# Mutating a helical minibinder against ferredoxin III

A lone tryptophan sits in a loop of the target, bacterial ferredoxin III, at a site it shares with valines, prolines, cysteines and several positively charged side chains. A 73-residue minibinder was mutated against this site, each trial starting from the best design so far. All structures and binding effects described here were predicted by computation, and none was measured.

Target sequence: MITGLTKGGAEWTPQFATHLDQSKCIGCGRCYKVCPRNVLDLVERELDDDNDDEDDNMMVMSLANPADCIGCGSCGRVCPKDCYTYAPA

Starting binder: SARALLDYLAEQARKAKSEDDIYYLYAQLANNFLDDSNIDAFIELRERISKAKSLDEIQKAFSDIVEILKERQ

Predicted complex (target, then binder):
């Protein structure tokens, strides 16, 4: 079991990203900028064209390689829309 | 304390033998210190890691960011 310490000396256990809710994502890229592994990929959103307001370059974050996750929780700490779900190893 | 953990992580980074050692330390650093007031430091650290061509460069990047966080304590 991989563990670490908190600022107060308590034992810390990594929490790995298991799901990213793309319906909440705004494509801001904050999570990508703080992820030190190749876990995330910024991709074009699939758009429903039954309305005229589609954006051609509307981007969304994808949890592309979740196996690369180190369990640091950075992506959730910086996500303005709370897109991420986590679980222990 | 916060400063004690930061000193510990910097020392462990200096002893790292591989990138995996650094990623383990990154996880501890982020879990304890990443918030809206420090995101700039973590973005810089991630950028320097992605551009690094050697473990030495990664170790220096980690140590530099730890020192920045210590100054903010």
């Amino acid at each position: 079991m991989i563990t670490g310490l908190t600022k107060g000396g308590a034992e810390w256990t990594p929490q790995f990203a298991t799901h990213l809710d793309q319906s909440k994502c705004i494509g801001c890229g904050r999570c990508y900028k703080v992820c030190p592994r190749n876990v995330l990929d910024l991709v074009e959103r699939e758009l429903d064209d039954d309305n005229d307001d589609e954006d051609d370059n509307m981007m969304v974050m994808s949890l592309a390689n979740p196996a690369d996750c180190i369990g640091c929780g950075s992506c959730g700490r910086v996500c303005p829309k709370d897109c991420y779900t986590y679980a222990p190893a | 304390s916060a400063r004690a953990l930061l000193d510990y992580l910097a020392e462990q980074a200096r002893k790292a033998k591989s990138e995996d050692d650094i990623y383990y330390l990154y996880a501890q650093l982020a879990n304890n210190f990443l918030d809206d007031s420090n995101i700039d430091a973590f973005i810089e650290l991630r950028e320097r890691i992605s551009k690094a061509k050697s473990l030495d460069e990664i170790q220096k990047a980690f140590s530099d960011i730890v020192e920045i966080l210590k100054e903010r304590q």

In the starting model, binder helix 2 made most of the contacts, including those with target Trp12. The following loop and helix 3 met the target's helical residues, while helix 1 reached target Lys7.

## Trial 1: L5R

Binder Leu5, in helix 1, rested against target Lys7 and was changed to arginine. The predicted interface was about as good as that of the starting design. Arg5 only grazed Lys7, which also lost its contact with binder Phe33 and its hydrogen bond to the backbone of binder Asn32. These contacts apparently counted for little, and leucine stayed.

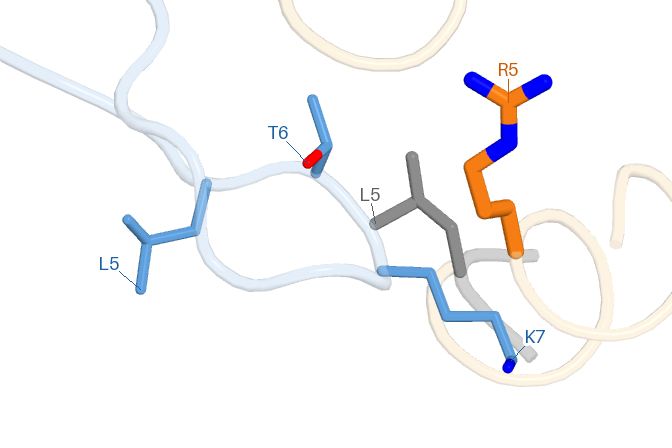
L5R beside target Leu5, Thr6 and Lys7, with the old side chain gray, the new one orange and target residues blue. In every panel, a dashed line is a polar contact in that particular model; the description keeps to bonds found in a majority of the models.

## Trial 2: L5F

The same leucine beside target Lys7 became phenylalanine. The change did not appreciably alter predicted affinity. The larger ring reached target Leu5 and Thr6 as well as Lys7, but covering more of this loop brought no evident benefit, and the mutation was not kept.

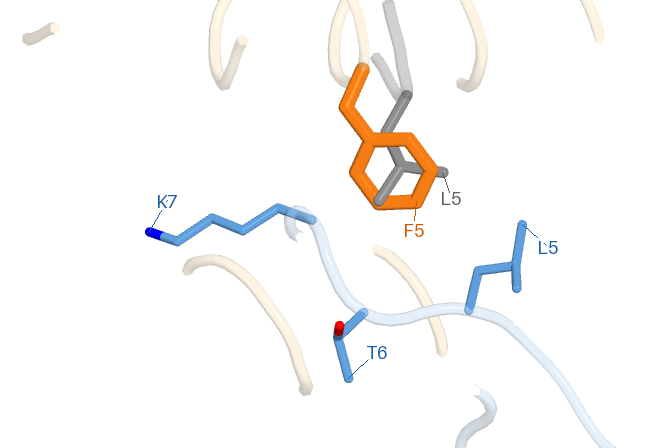
L5F with target Leu5, Thr6 and Lys7.

## Trial 3: Y23F+N31Q

In binder helix 2, Tyr23 lay against target Pro36, Arg37 and Ile70, while Asn31 hydrogen-bonded to target Trp12 and Arg77. Mutating both did essentially nothing to predicted binding, and neither change was retained.

Phe23 kept the same neighbors, suggesting that the hydroxyl was dispensable. The longer Gln31 lost both side-chain hydrogen bonds, but still touched Trp12 and held Arg77 through its own backbone.

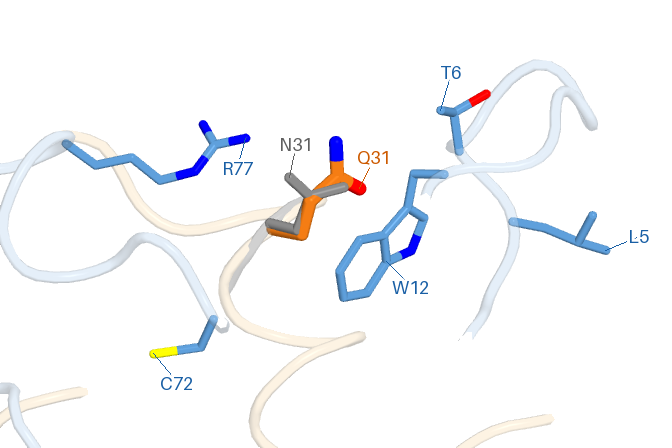
N31Q with nearby target residues, including Trp12, Cys72 and Arg77.

## Trial 4: Y26V+D36K

Binder Tyr26, in helix 2, hydrogen-bonded to the backbone of target Val34 and leaned on Pro36. Binder Asp36, in the following loop, formed a salt bridge with target Arg30. With both replaced, the starting design was expected to remain the better binder.

Val26 still touched Pro36 but lost the hydrogen bond, and Lys36 found no lasting partner. Binder Tyr23 and Ile39 also lost contact with target Ile70 and Val34, respectively. Either mutation, or both, could have caused the decline.

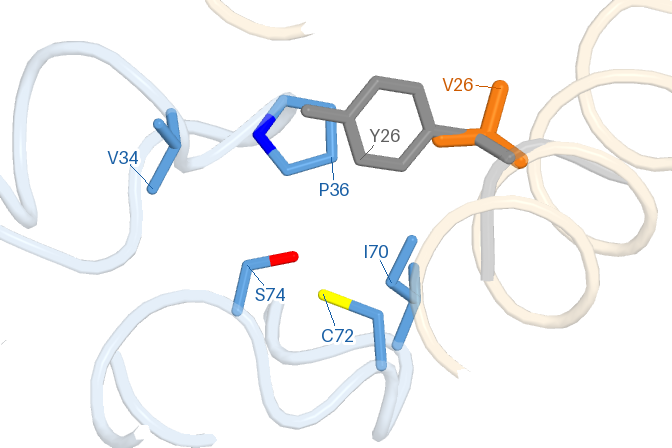
Y26V with target Val34, Pro36, Ile70, Cys72 and Ser74.

## Trial 5: Q28R+N31H

Binder Gln28, in helix 2, touched target Gly4 and Trp12 and hydrogen-bonded to the backbone of target Leu5. It was mutated together with Asn31, the partner of target Trp12 and Arg77. The modelled interface was roughly equal to that of the best design so far, which stayed in place.

Arg28 preserved the bond to Leu5 and His31 the bond to Trp12, perhaps explaining the tolerance. Among other shifts, target Arg77 lost its bond to the side chain at binder position 31 but gained one to the backbone of binder Leu34.

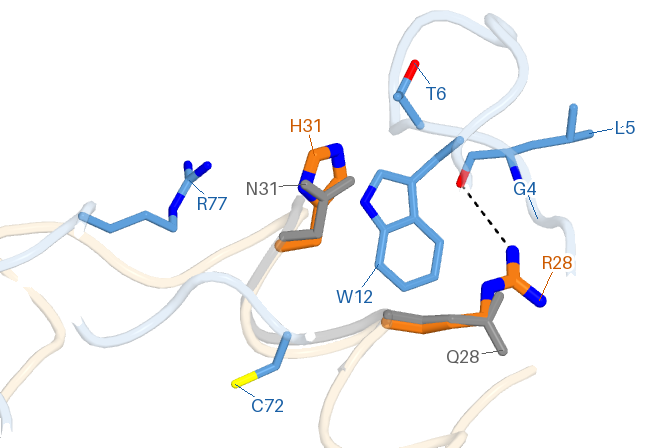
Q28R+N31H with target residues including Gly4, Leu5, Trp12 and Arg77.

## Trial 6: A27E

Binder Ala27, in helix 2, nestled among target Trp12, Ile70 and Cys72. Changing it to glutamate decreased predicted affinity, so alanine stayed. The variant could not be placed reliably on the target, leaving its contacts unknown. A larger, charged side chain probably fitted poorly in this tight, nonpolar space.

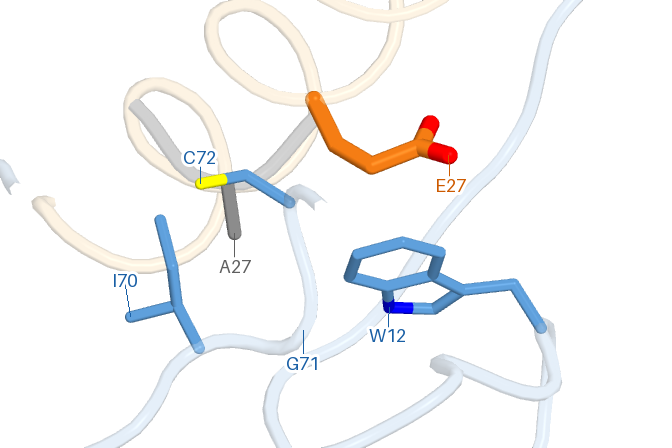
A27E with target Trp12, Ile70, Gly71 and Cys72.

## Trial 7: A2W

Binder Ala2, early in helix 1, only brushed target Lys7. Substituting tryptophan left predicted binding essentially unchanged, and it was not adopted. Despite its size, the new ring made equally marginal contact with Lys7, suggesting that this position offered little surface to bury.

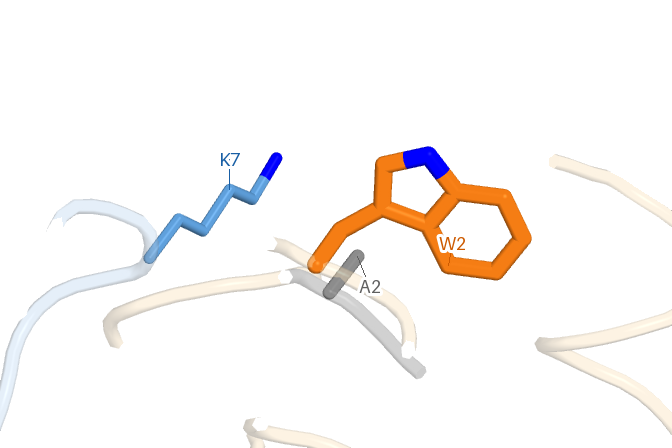
A2W with target Lys7.

## Trial 8: L5M

Binder Leu5, still against target Lys7, became methionine. The variant was expected to match the best design so far and was set aside. The flexible side chain touched target Leu5 instead of Lys7. Charged, aromatic and flexible nonpolar replacements had now all fared alike, implying a permissive position.

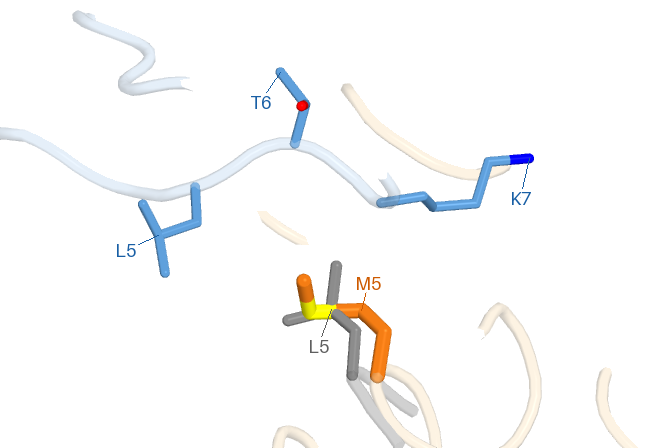
L5M with target Leu5, Thr6 and Lys7.

## Trial 9: I39E+I58M

Binder Ile39, in helix 3, contacted target Val34 and Val78, whereas Ile58, in helix 4, had no persistent contact with the target. The double mutant's predicted interface was better, and it became the best design so far.

Glu39 formed a salt bridge with target Arg30 while still touching Val78, and the backbone of binder Leu34 gained a hydrogen bond to target Arg77. Met58 stayed out of the interface. The new charge pair was the likelier cause, although the mutations were not tested separately.

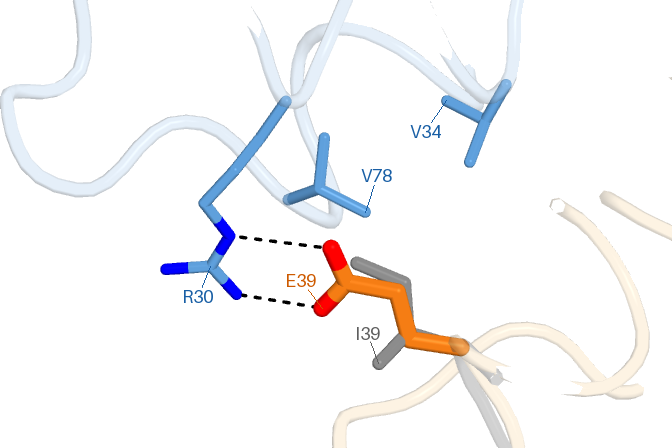
I39E with target Arg30, Val34 and Val78.

## Trial 10: E39K

The binder's new Glu39, paired with target Arg30 and touching Val78, was changed to lysine. This charge reversal lowered predicted affinity, and glutamate was kept. Lys39 put a positive charge near Arg30, and binder Asp36 lost its own salt bridge to that residue. Binder Asn31 also lost a hydrogen bond to target Arg77. Repulsion had probably replaced attraction around Arg30.

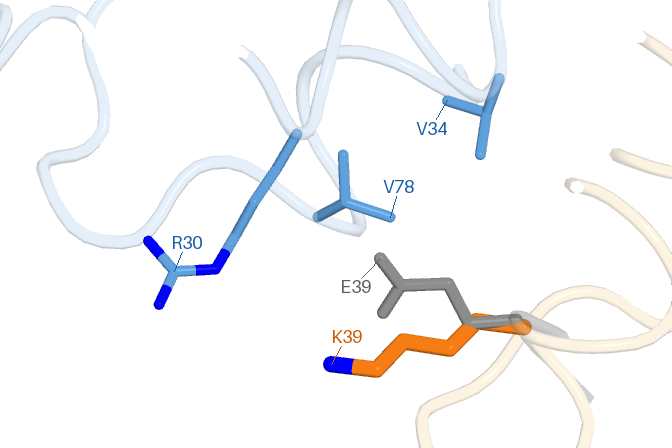
E39K with target Arg30, Val34 and Val78.

## Trial 11: E11S

Binder Glu11, in helix 1, had no stable partner on the target. Shortening it to serine had virtually no effect on computed binding. Ser11 found no partner either, consistent with a position outside the interface, and the mutation was dropped.

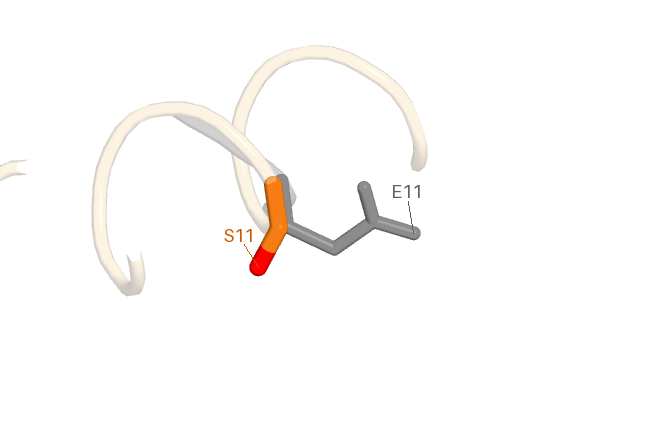
E11S, with no target residue near enough to be drawn.

## Trial 12: Y26V+A30L

In binder helix 2, Tyr26 engaged target Val34 and Pro36, while Ala30 lightly touched target Cys72, Ser74 and Arg77. With the first shrunk and the second enlarged, the best design so far was predicted to remain the stronger binder.

Leu30 settled against Pro36 and Cys72, but Val26 again lacked the hydrogen bond to the Val34 backbone, and binder Glu39 slipped off target Val78. Both variants containing Y26V had fared worse, which pointed to a role for the tyrosine without isolating it.

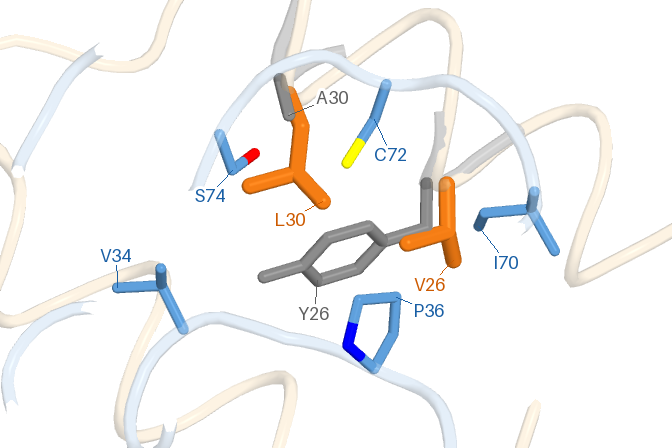
Y26V+A30L with target Val34, Pro36, Ile70, Cys72 and Ser74.

## Trial 13: R46E

Binder Arg46, in helix 3, lay along target Lys33, Val34, Cys35 and Pro36 and hydrogen-bonded to the Lys33 backbone. With glutamate there, the predicted interface was worse, and the mutation was rejected.

Glu46 lost Lys33 but kept the other neighbors, and binder Asn31 lost its side-chain bond to target Arg77. One plausible cost was partly shielding a carboxylate from water against a largely nonpolar patch.

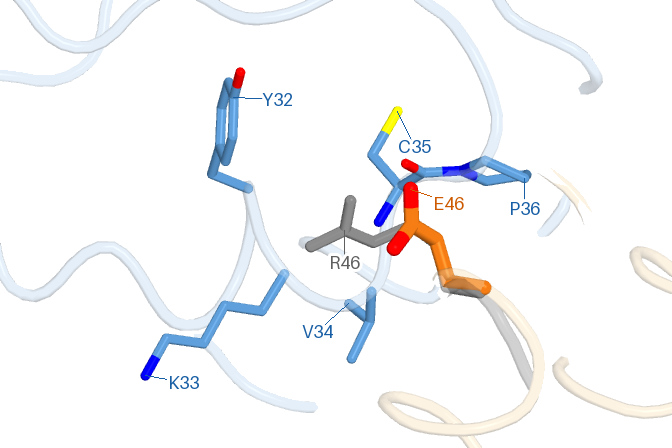
R46E with target Tyr32, Lys33, Val34, Cys35 and Pro36.

## Trial 14: N31Q

Binder Asn31, hydrogen-bonded to target Trp12 and Arg77, was now changed to glutamine on its own. Predicted affinity was about the same, and asparagine remained. Gln31 kept its contacts with Trp12 and its backbone bond to Arg77. The side-chain bond to Arg77 disappeared, so it probably contributed little.

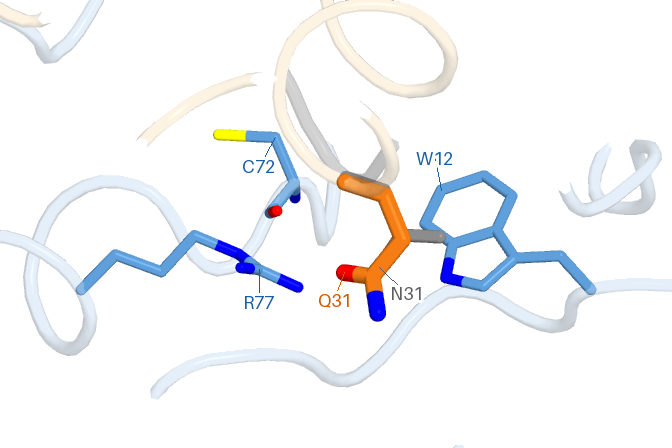
N31Q with target Trp12, Cys72 and Arg77.

## Trial 15: R46V

Binder Arg46, spanning target Lys33 through Pro36, was changed to valine. This improved predicted binding, and the variant became the best design so far.

Val46 touched Val34, Cys35 and Pro36, just as glutamate had. Both variants gave up the contacts from this position to Lys33 and the side-chain bond from binder Asn31 to target Arg77, so those losses could not explain their opposite outcomes. The patch more likely preferred a compact, nonpolar side chain to either charge.

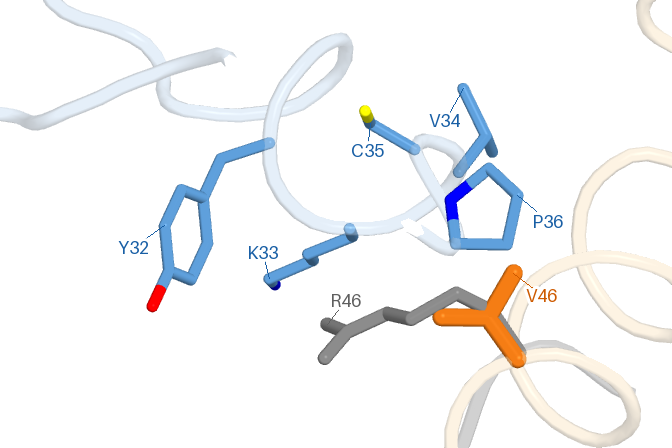
R46V with target Tyr32, Lys33, Val34, Cys35 and Pro36.

## Trial 16: Q28N

By this stage binder Gln28 touched only target Trp12. Asparagine, shorter by one methylene, gave a variant predicted to outperform the best design so far by a wide margin, and it was carried forward.

Asn28 kept Trp12 and recovered both the contact with target Gly4 and the hydrogen bond to the backbone of target Leu5. Binder Ser1 regained a backbone-to-backbone bond with target Lys7, and binder Leu5 reached target Leu5 and Thr6. The shorter amide may have let this loop sit more snugly than glutamine or arginine allowed.

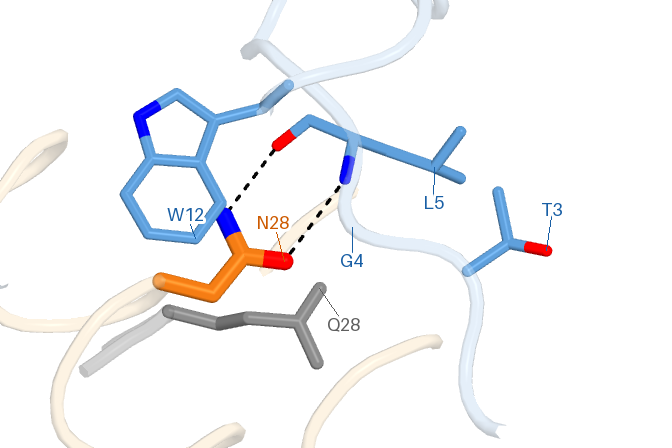
Q28N with target Thr3, Gly4, Leu5 and Trp12.

## Trial 17: I43E

Binder Ile43, in helix 3, rested on target Lys33 and was changed to glutamate. The predicted interface was far worse, so isoleucine stayed.

Glu43 still touched Lys33 but formed no salt bridge, suggesting that the lysine served mainly as a hydrocarbon surface. Farther away, binder Tyr8, Asp21 and Tyr24 lost contacts with target Thr3, Ile2 and Trp12, respectively. The local contacts alone did not explain so large a decline.

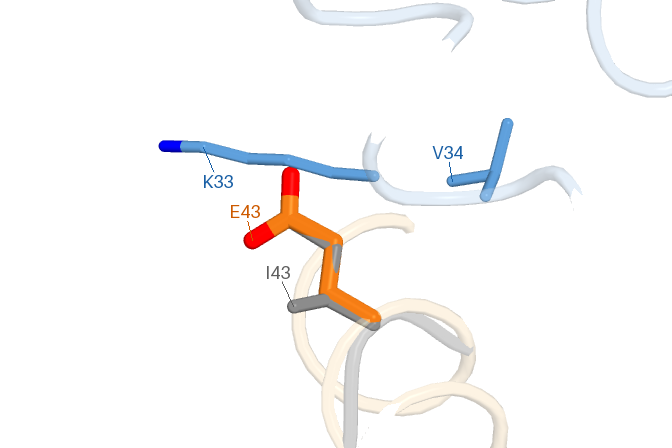
I43E with target Lys33 and Val34.

## The design with Q28N+I39E+R46V+I58M

The best design overall came from trial 16. It was predicted to bind far better than the starting design, and its interface was modelled with confidence.

Final binder: SARALLDYLAEQARKAKSEDDIYYLYANLANNFLDDSNEDAFIELVERISKAKSLDEMQKAFSDIVEILKERQ

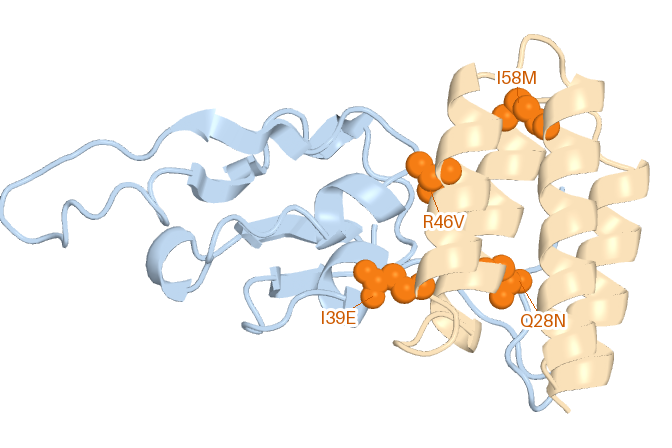
The final complex, with the target pale blue, the binder pale orange and the side chains that differ from the start as orange spheres.

## What this target wants from a binder

The predictions favor a closely fitted helix 2, with a small Ala27 among target Trp12, Ile70 and Cys72, and a short amide, Asn28, bonded to the backbone of target Leu5. Binder Tyr26, which reaches the backbone of target Val34, is probably worth preserving. Binder position 23 accepted either aromatic ring tried, and position 31 accepted asparagine, glutamine or histidine.

Beyond that helix, the models favor acidic residues at binder positions 36 and 39, facing target Arg30, and nonpolar ones at 43 and 46, along target Lys33 through Pro36. Binder Leu34 contacts target Val34, Ser74, Arg77 and Val78, although it was never varied.

The predictions argue against glutamate at binder positions 27, 43 and 46, and against lysine at 39, while the mutations tried at 2, 5 and 11 made little difference. An added negative charge appears to help where it can form a salt bridge, and merely lying beside a target lysine is not enough.